The target is an IS200/IS605 family transposase from bacteria, shown here as a sequence that may be one domain of the protein. Transposases of this family use a catalytic tyrosine to cut and rejoin single-stranded DNA.

Target sequence: MERDFVTLKTRNHSAYRLCYHLVLSMKYRHKCLSAEMLNRLEVIFTDLLVKWGGELIEFGGEPDHVHLLFEVDPTIRLSDLVKNLKSVSARKMRQEFAEQLRPFYWKPYFWNRAYGLMTTVGQANIETLLKYIENQDDPRQLRPPLTSE

The site combines several kinds of surface. Target strand residues Y115 to V121 offer a backbone that a binder strand can pair with. Beside them lie a greasy patch including V23 and M118, the histidines H21, H65 and H67, and a charged rim with acidic E58 and E62 and basic K27, R29 and R113. Helix residues I126, L129 and L130 and the loop from I133 to D137 complete it.

The starting binder is an 83-residue miniprotein. Its second helix lay across the greasy patch and the charged rim, while its first strand paired with the target strand.

Starting binder: MEEKIEKIYDALSKLIKAKKKGDKKKARKYKKKLFRAIADLLDELDKEDDDDEVPYLVLQVSKDKNGEIRDMKIEIRTSKKKQ

Predicted complex (target, then binder):
Amino acid sequence: MERDFVTLKTRNHSAYRLCYHLVLSMKYRHKCLSAEMLNRLEVIFTDLLVKWGGELIEFGGEPDHVHLLFEVDPTIRLSDLVKNLKSVSARKMRQEFAEQLRPFYWKPYFWNRAYGLMTTVGQANIETLLKYIENQDDPRQLRPPLTSE
Amino acid sequence: MEEKIEKIYDALSKLIKAKKKGDKKKARKYKKKLFRAIADLLDELDKEDDDDEVPYLVLQVSKDKNGEIRDMKIEIRTSKKKQ
């Protein structure tokens, strides 16, 4: 019944730490991220992931989107992590780059609501990811099965 | 949307092929194309009025015993916002 996380961590990092790519795009796809903004975002995400007990492995972007490669413990509720990464970074960027963002956003916007998640590990990890994302939002009341048919 | 999903599959397939060959230049090219294609789909998903749902894209890559790619699957799901 008990898993040996310590032994497995020393053998294969990707097998026992879950790796994800997160893709976030700018609301309305505005090309508003400068090199300075991208550098700042990398620092913000690095600090946040450390606070969550994870690690930012890779960060990159273009003026209208970013992508993060990161690792976290399998017990982390990924939906909470993503919400926190988006909420905190958006708030800090709106505060620190208000003048640069004013021409693009007349409301307190930053990230697109939608986001992309990609796993670079086996299929079993994706099933766990989907379960964690869905369980907190309403496990009994997903959506009415009001399919058009 | 189907065109955007097809672009994601195409970019991902080419990225995996480039990594298998060890072609770092093509891998970098197709990684960039993949993330652009994902961002394109996310922009389309964000067309709805805000009604407490968060759309997200899940991309899964299946591997066999030898580490070779067997399958790639894209799912679009929603979750409810929590305040």

No complex here was measured: the structures came from a model, and the effects on binding were predicted by scoring those modelled interfaces. Each candidate was compared with the parent sequence, meaning the leading design at that moment, which at first was the starting binder.

## Candidate 1: K31R, L42N, K82N

Three swaps were made together. On the binder's second helix, K31 formed a salt bridge with target E58, and L42 packed against target V23, A114, Y115 and G116, with its backbone hydrogen-bonded to N112. In the tail, K82 hydrogen-bonded around target K83 and Q136. Computed binding went down, and the parent sequence stayed. R31 kept the salt bridge, and N42 exchanged much of the greasy packing for hydrogen bonds to the backbone of target V23 and G116. N82 lost its hydrogen bonds. The lost contacts of L42 and K82 may have contributed, but the pose also moved and the swaps were not separated.

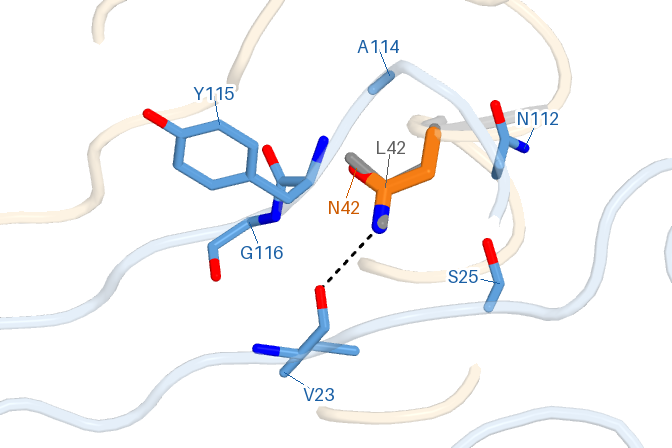
Close-up of L42N with target V23, S25, N112, A114, Y115 and G116; the old side chain is gray, the new one orange and the target blue, with the old binder laid onto the new pose. Only one of the repeated predictions is pictured each time, with dashes for its possible hydrogen bonds; the text counts only contacts that most of the models share.

## Candidate 2: R36V, L57E, V58I

R36, on the second helix, held target E62 through a salt bridge. L57, on the first strand, paired through its backbone with target Y115 and L117, and neighboring V58 lightly touched L117 and L130. This candidate was predicted to bind much worse, so none of its swaps was kept. V36 only grazed target R29 and H65, while E57 and I58 had no lasting contact with the target. Valine cannot replace arginine's charge, and the strand pairing at position 57 was gone. Because the whole pose differed, the loss cannot be assigned to one swap.

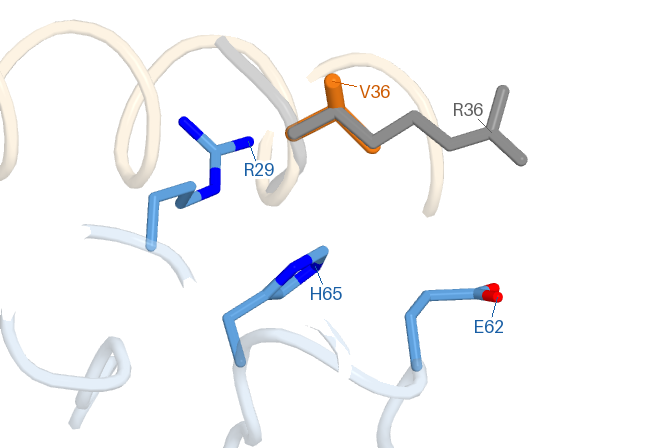
Close-up of R36V with target R29, E62 and H65.

## Candidate 3: F35Y, Q60T, K82N

F35 sat on the second helix against target H21, V23, H67 and M118. Q60, on the first strand, packed against I126, and K82 made its tail hydrogen bonds. The predicted effect was close to nil, and the parent sequence was retained. Y35 still packed against target V23 and H67, while T60 and N82 made only slight contact. Tyrosine keeps the aromatic ring, which may explain why position 35 accepted it. The contacts lost at 60 and 82 had no visible net cost here, though the pose shifted.

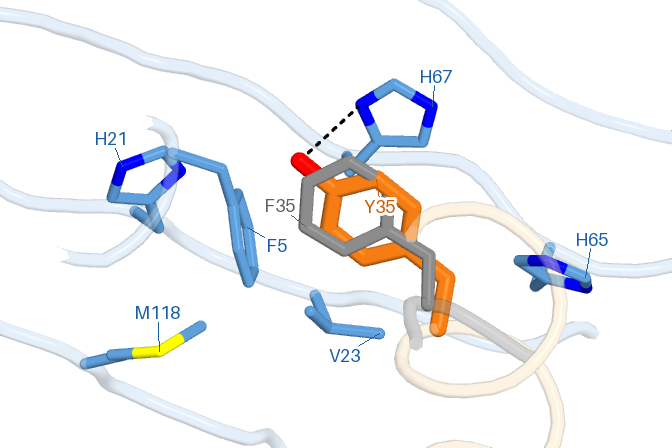
Close-up of F35Y with target F5, H21, V23, H65, H67 and M118.

## Candidate 4: I38M, L59F, Q60T

I38, on the second helix, packed against target V23. On the first strand, L59 paired through its backbone with target L117 and T119 and packed against M118, next to Q60 on I126. The combination was expected to reduce affinity, and it was set aside. All three new residues kept the old partners, and binder D43 even gained a salt bridge with target R29. The one listed loss was the backbone hydrogen bond from binder L42 to target N112. The contacts therefore do not clearly explain the result.

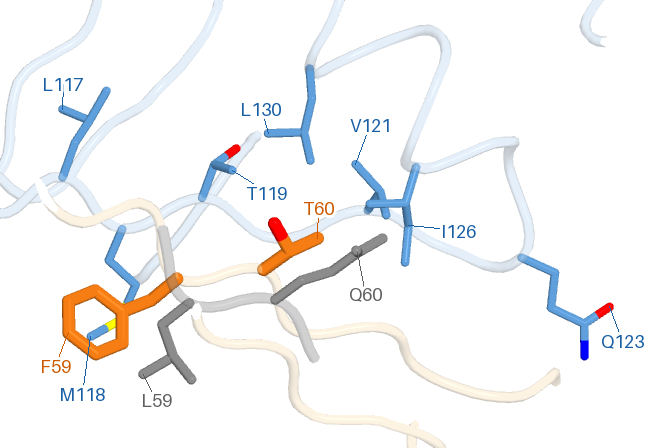
Close-up of L59F and Q60T with target L117, M118, T119, V121, Q123, I126 and L130.

## Candidate 5: D46E, E53R, L59P

D46, near the end of the second helix, formed salt bridges with target K27 and R113. E53, at the start of the first strand, made a backbone hydrogen bond to R113, and L59 paired with target L117 and T119. Predicted affinity fell sharply, and the parent sequence was unchanged. E46 preserved both salt bridges, and R53 kept its backbone hydrogen bond. P59 still packed against target M118 but lost the strand pairing. Proline generally fits poorly into paired strands, so it is a plausible contributor, although the swaps came together and the pose moved.

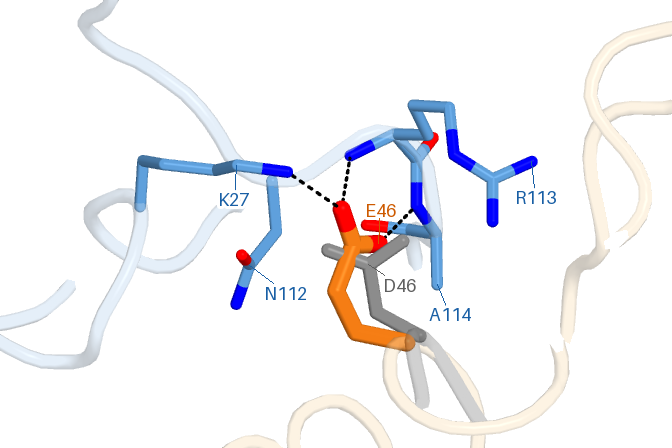
Close-up of D46E with target K27, N112, R113 and A114, with the old binder laid onto the new pose.

## Candidate 6: F35E, E75L

F35 was tried again, this time with a charged replacement for the ring that packed against target H21, V23, H67 and M118. E75, on the second strand, lightly touched target L130. Computed binding held about level, which was not enough to replace the parent sequence. E35 hydrogen-bonded to target H21 and H67, and L75 packed against I126. Glutamate's polar group can suit histidines, which may have offset the lost greasy packing; the gain at position 75 may also have helped.

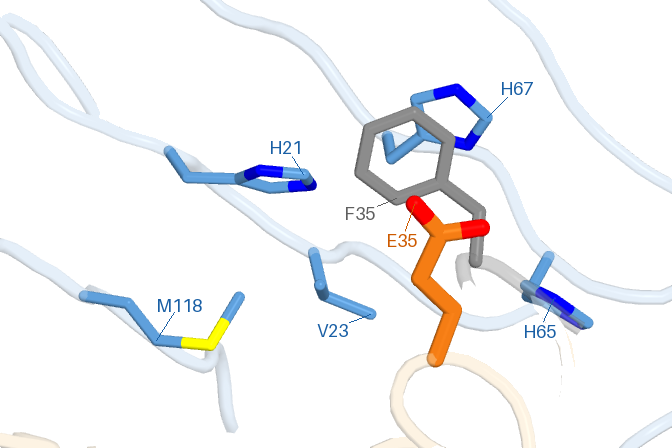
Close-up of F35E with target H21, V23, H65, H67 and M118.

## Candidate 7: K19I, K63L

K19, on the first helix, had no lasting contact with the target. K63, at the far end of the first strand, only brushed target T120. The pair of swaps was predicted to bind better, and both were carried into the new parent sequence. I19 packed against target L129 and I133. L63 packed against A124 and paired through its backbone with V121. Greasy side chains probably suit these greasy neighbors better than lysine does, but the two swaps were not tested apart. The pose also shifted, bringing binder L15 and K31 against target L130.

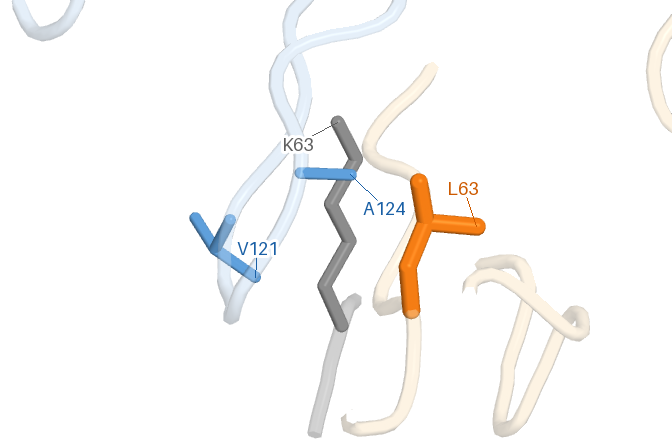
Close-up of K63L with target V121 and A124, with the old binder laid onto the new pose.

## Candidate 8: K31I, R36Y

In the updated parent sequence, K31 bridged to target E58, hydrogen-bonded to the backbone of L130 and packed against L130 and I133. R36 still formed its salt bridge with E62. The predicted effect was negative, and both swaps were dropped. I31 kept only the packing against target I133, and Y36 moved onto H65. Neither new side chain can form a salt bridge with the target's glutamates, a likely reason for the drop.

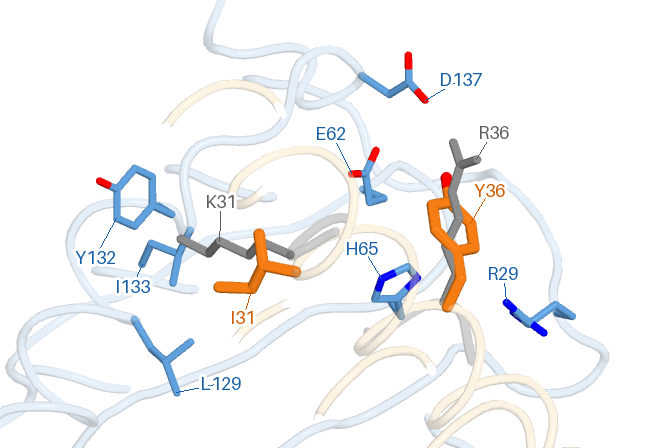
Close-up of K31I and R36Y with target R29, E62, H65, L129, Y132, I133 and D137.

## Candidate 9: D49A, P55L, L59F

D49, in the loop after the second helix, just touched target R113. P55 packed against R113 and A114 and paired through its backbone with Y115, while L59 held its place beside L117, T119 and M118. This candidate was predicted to bind worse and was not adopted. A49 behaved much like D49, and F59 kept its pairing and packing. L55, however, made only faint contact, and binder D43 lost its salt bridge with target R29. Those losses may account for the result, but no single swap can be blamed.

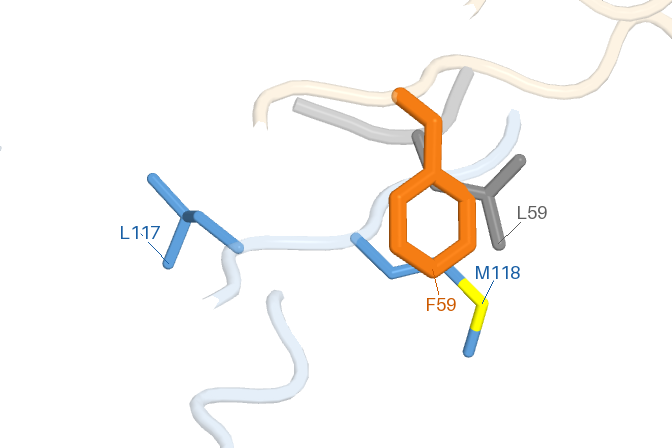
Close-up of L59F with target L117 and M118.

## Candidate 10: L34K, A39D, D46S

All three positions lay on the second helix: L34 against target M118, A39 against H65, and D46 in salt bridges with K27 and R113. A large drop in affinity was predicted, and the parent sequence stayed in place. K34 formed a salt bridge with target E134, but D39 came close to D64, another acid. S46 hydrogen-bonded to the backbone of target R113 and A114 without replacing the salt bridges. The changes in charge plausibly hurt, in proportions that this combination cannot reveal.

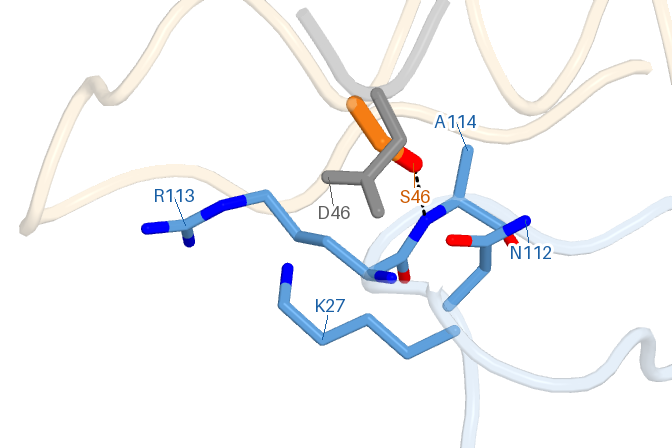
Close-up of D46S with target K27, N112, R113 and A114.

## Candidate 11: R36Q, D46F, E53F

Here R36 gave up its salt bridge with target E62, D46 its bridges with K27 and R113, and E53 was replaced where its backbone hydrogen-bonded to R113. Computed binding declined, and none of the swaps was retained. Q36 made only weak contact, F46 lay against target K27 and R113, and F53 barely reached R113. Uncharged side chains cannot replace those salt bridges, which is the simplest explanation, although binder D43 also lost contacts with target S25 and R29.

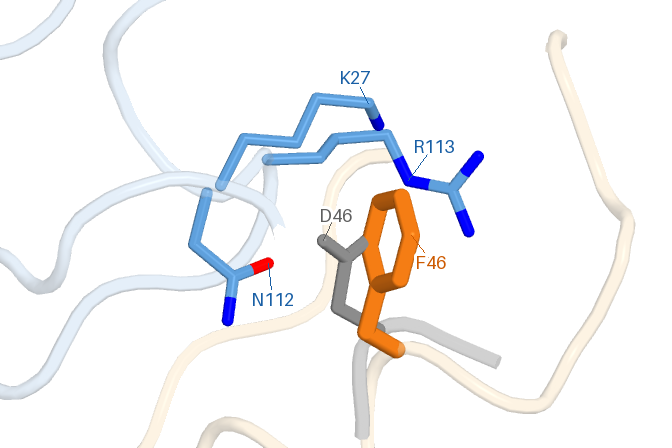
Close-up of D46F with target K27, N112 and R113.

## Candidate 12: K31D, D40L, E48D

K31 again stood beside target E58, L130 and I133. D40, farther along the same helix, formed a salt bridge with target R29, while E48 had no lasting contact. The candidate was predicted to bind far worse, leaving the parent sequence as it was. D31 sat near target E134, L40 packed against R29 without a salt bridge, and D48 gained a backbone hydrogen bond to R113. The reversed charge at 31 and the lost charge at 40 both fit the fall, but they were not separated.

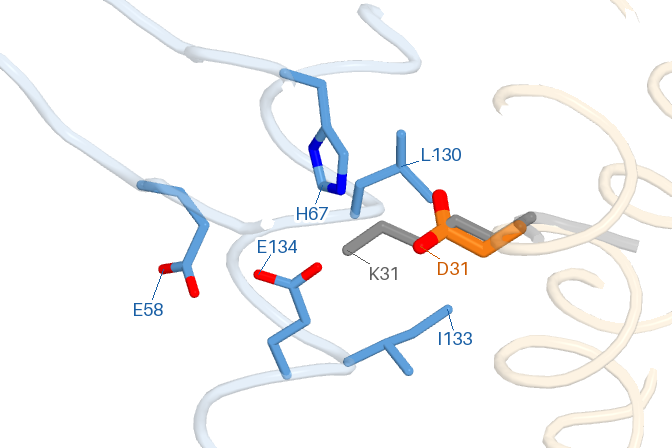
Close-up of K31D with target E58, H67, L130, I133 and E134.

## Candidate 13: K31I, K80A

K31, with its salt bridge to target E58, was paired this time with K80, a second-strand residue that had no lasting contact with the target. The swaps were expected to reduce affinity, and the parent sequence was kept. I31 packed against target Y132, and A80 remained out of contact. That makes the change at 31 the likelier source of the loss, probably because isoleucine has no charge to offer E58. Nearby contacts also rearranged, including those of binder L15, I19 and F35.

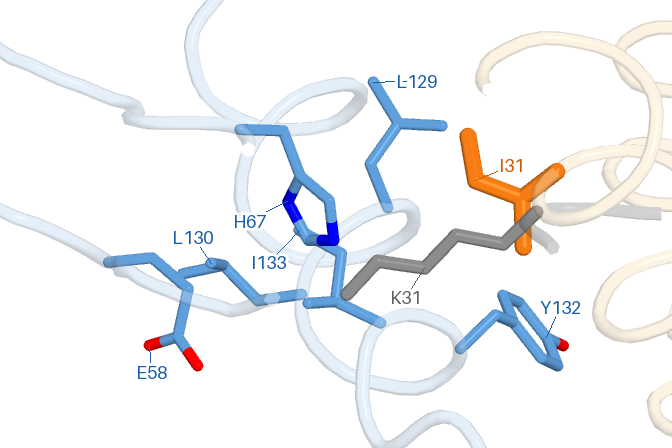
Close-up of K31I with target E58, H67, L129, L130, Y132 and I133.

## Candidate 14: K31E, E53D, V54P

An acid took the place of K31, the partner of target E58. On the first strand, E53 made its backbone hydrogen bond to target R113, and V54 packed against Y115. Binding was predicted to weaken, so the swaps went no further. E31 hydrogen-bonded to the backbone of target E134 but lay close to that residue's like charge. D53 made only passing contact, and P54 turned to R113. An acid among the target's acids is a reasonable suspect, with the strand changes as possible contributors.

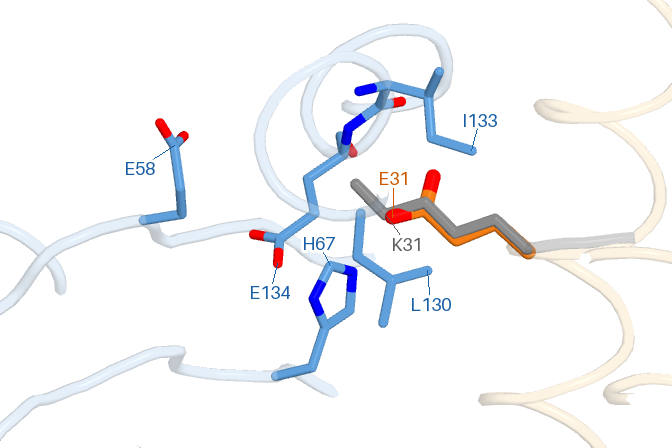
Close-up of K31E with target E58, H67, L130, I133 and E134.

## Candidate 15: F35Y, D43H, K65Y

F35 packed against target H21, V23 and H67. D43, on the same helix, formed a salt bridge with R29 and hydrogen bonds with S25 and N112. K65, in the loop after the first strand, skimmed Q123. The predicted effect was negative, and the parent sequence remained. Y35 still packed against target V23 and H67, H43 packed against Y28 and R29, and Y65 lost touch with the target. Since F35Y had been neutral in candidate 3, the lost acid at 43 is the more likely cause, though this was not isolated.

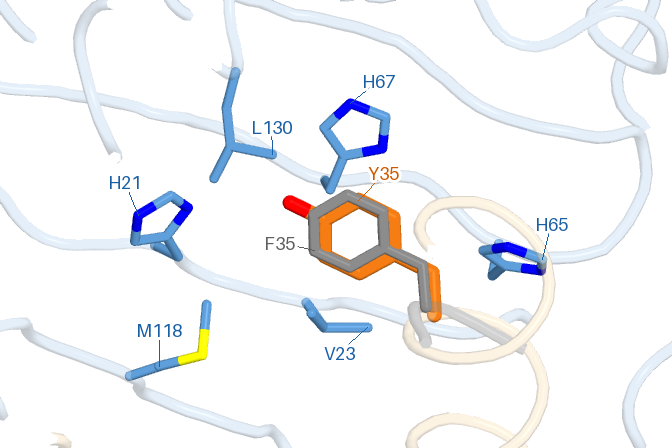
Close-up of F35Y with target H21, V23, H65, H67, M118 and L130.

## Candidate 16: F35T, A39D, S62M

The ring of F35 was replaced by a small polar side chain. A39, one turn along the helix, packed against target H65, and S62, on the first strand, lightly touched V121. Computed binding went down by a large margin, and all three swaps were discarded. T35 reached only target H65. D39 contacted S25 and R29 but again sat near the like charge of D64, while M62 packed against V121. The smaller side chain at 35 and the acid at 39 may both have cost affinity.

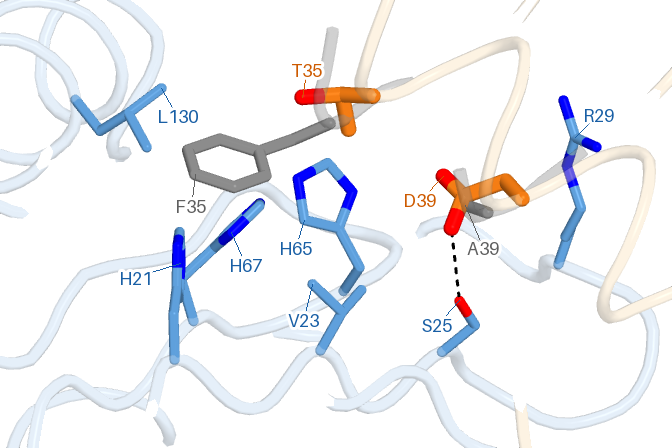
Close-up of F35T and A39D with target H21, V23, S25, R29, H65, H67 and L130.

## Candidate 17: L42N, D49A, L57F

L42N, first seen in candidate 1, returned in a changed parent sequence, where L42 packed against target V23, A114 and Y115. D49 touched R113 lightly, and L57 paired through its backbone with Y115 and L117. The candidate was predicted to bind better, and all three swaps entered the new parent sequence. N42 hydrogen-bonded to target S25 and to the backbone of V23 and G116, while still packing against A114 and Y115. F57 kept its pairing and added packing against G116; A49 changed little. The added polar and aromatic contacts may explain the gain, but it belongs to the combination.

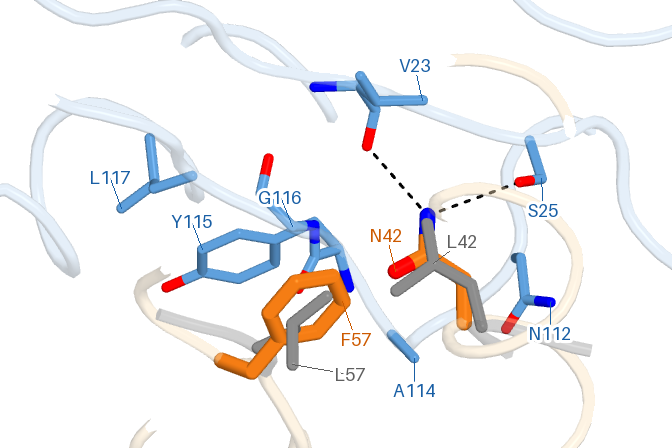
Close-up of L42N and L57F with target V23, S25, N112, A114, Y115, G116 and L117.

## Candidate 18: N42L, A49D, L63K

Each of these swaps restored the starting residue. N42 had its hydrogen bonds to target V23, S25 and G116, A49 barely met R113, and L63 packed against T120 and A124 while pairing with V121 and Q123. The candidate was predicted to bind much worse, and the parent sequence stood. L42 regained its greasy packing and its backbone bond to target N112, but D49 made no lasting contact, and K63 kept only the packing against A124. The loss of N42's hydrogen bonds and of the pairing at 63 is a plausible explanation, without a way to divide it.

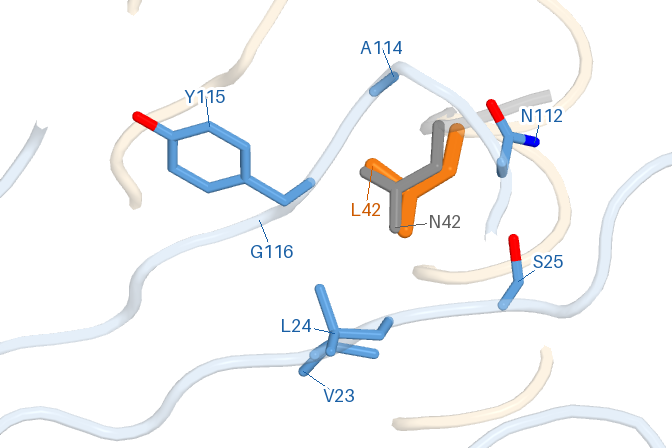
Close-up of N42L with target V23, L24, S25, N112, A114, Y115 and G116.

## Candidate 19: F35Y, V54I, P55L

F35 remained on target H21, V23 and H67. On the first strand, V54 packed against Y115, and P55 packed against A114 while pairing through its backbone with Y115. Predicted affinity was practically unchanged, so the parent sequence was not replaced. Y35 kept all three partners and added a hydrogen bond to target H21. I54 turned to R113, and L55 made only faint contact. The ring and new hydrogen bond at 35 may have balanced the weaker contacts at 55.

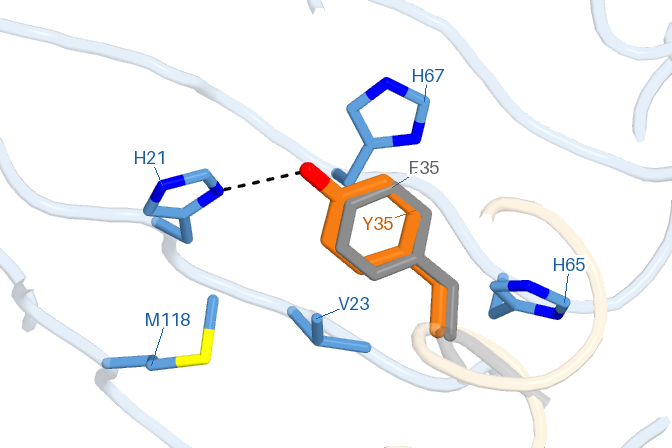
Close-up of F35Y with target H21, V23, H65, H67 and M118.

## The overall best

Candidate 17 finished as the overall best. It carried K19I, L42N, D49A, L57F and K63L, and was predicted to bind far better than the starting binder.

Final binder: MEEKIEKIYDALSKLIKAIKKGDKKKARKYKKKLFRAIADLNDELDKEADDDEVPYFVLQVSLDKNGEIRDMKIEIRTSKKKQ

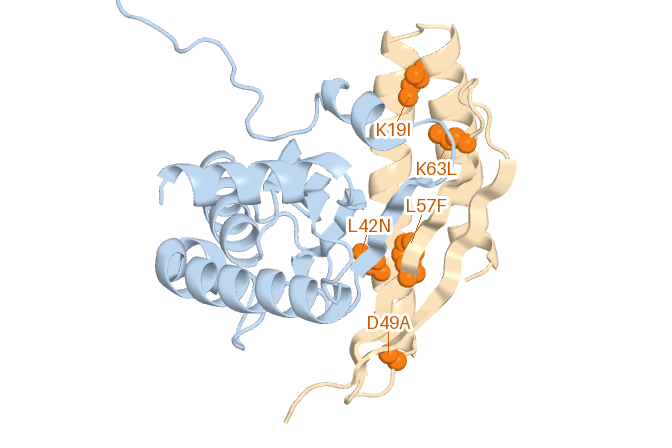
The whole final complex, with the target in pale blue, the binder in pale orange and the side chains that differ from the start as orange spheres.

## What this target wants from a binder

The predictions favor a helix that matches the charged rim and a strand that pairs with target Y115 to V121. On the helix, position 31 should stay lysine, facing target E58: isoleucine and both acids accompanied losses, and so did arginine, although it kept the salt bridge. Position 36 favors arginine near E62; valine, tyrosine and glutamine all appeared in weaker candidates. Acids at 40, 43 and 46 suit target R29, K27 and R113. At 46, aspartate is the safer choice, since even glutamate came with a large loss, though alongside a proline in the strand.

Position 35 wants an aromatic ring near H21, V23 and H67. Tyrosine was neutral twice and part of a loss once, glutamate was tolerated once, and threonine came with a large loss. Position 39 should stay small and uncharged, because aspartate twice sat near target D64 in much weaker candidates.

Asparagine at 42 looks useful but depends on its surroundings: it appeared in one weaker and one stronger candidate, and its removal accompanied a large loss. On the strand, phenylalanine at 57 and leucine at 63 are favored, the first for packing and both with backbone pairing. Leucine at 59 is best left alone. Isoleucine at 19 suits the greasy patch of L129 and I133. What to avoid is an acid near target E134 or D64, a lost partner for the charged rim, and a proline or charge within the pairing strand. Most swaps were tested in groups, so these remain predicted preferences, not proven rules.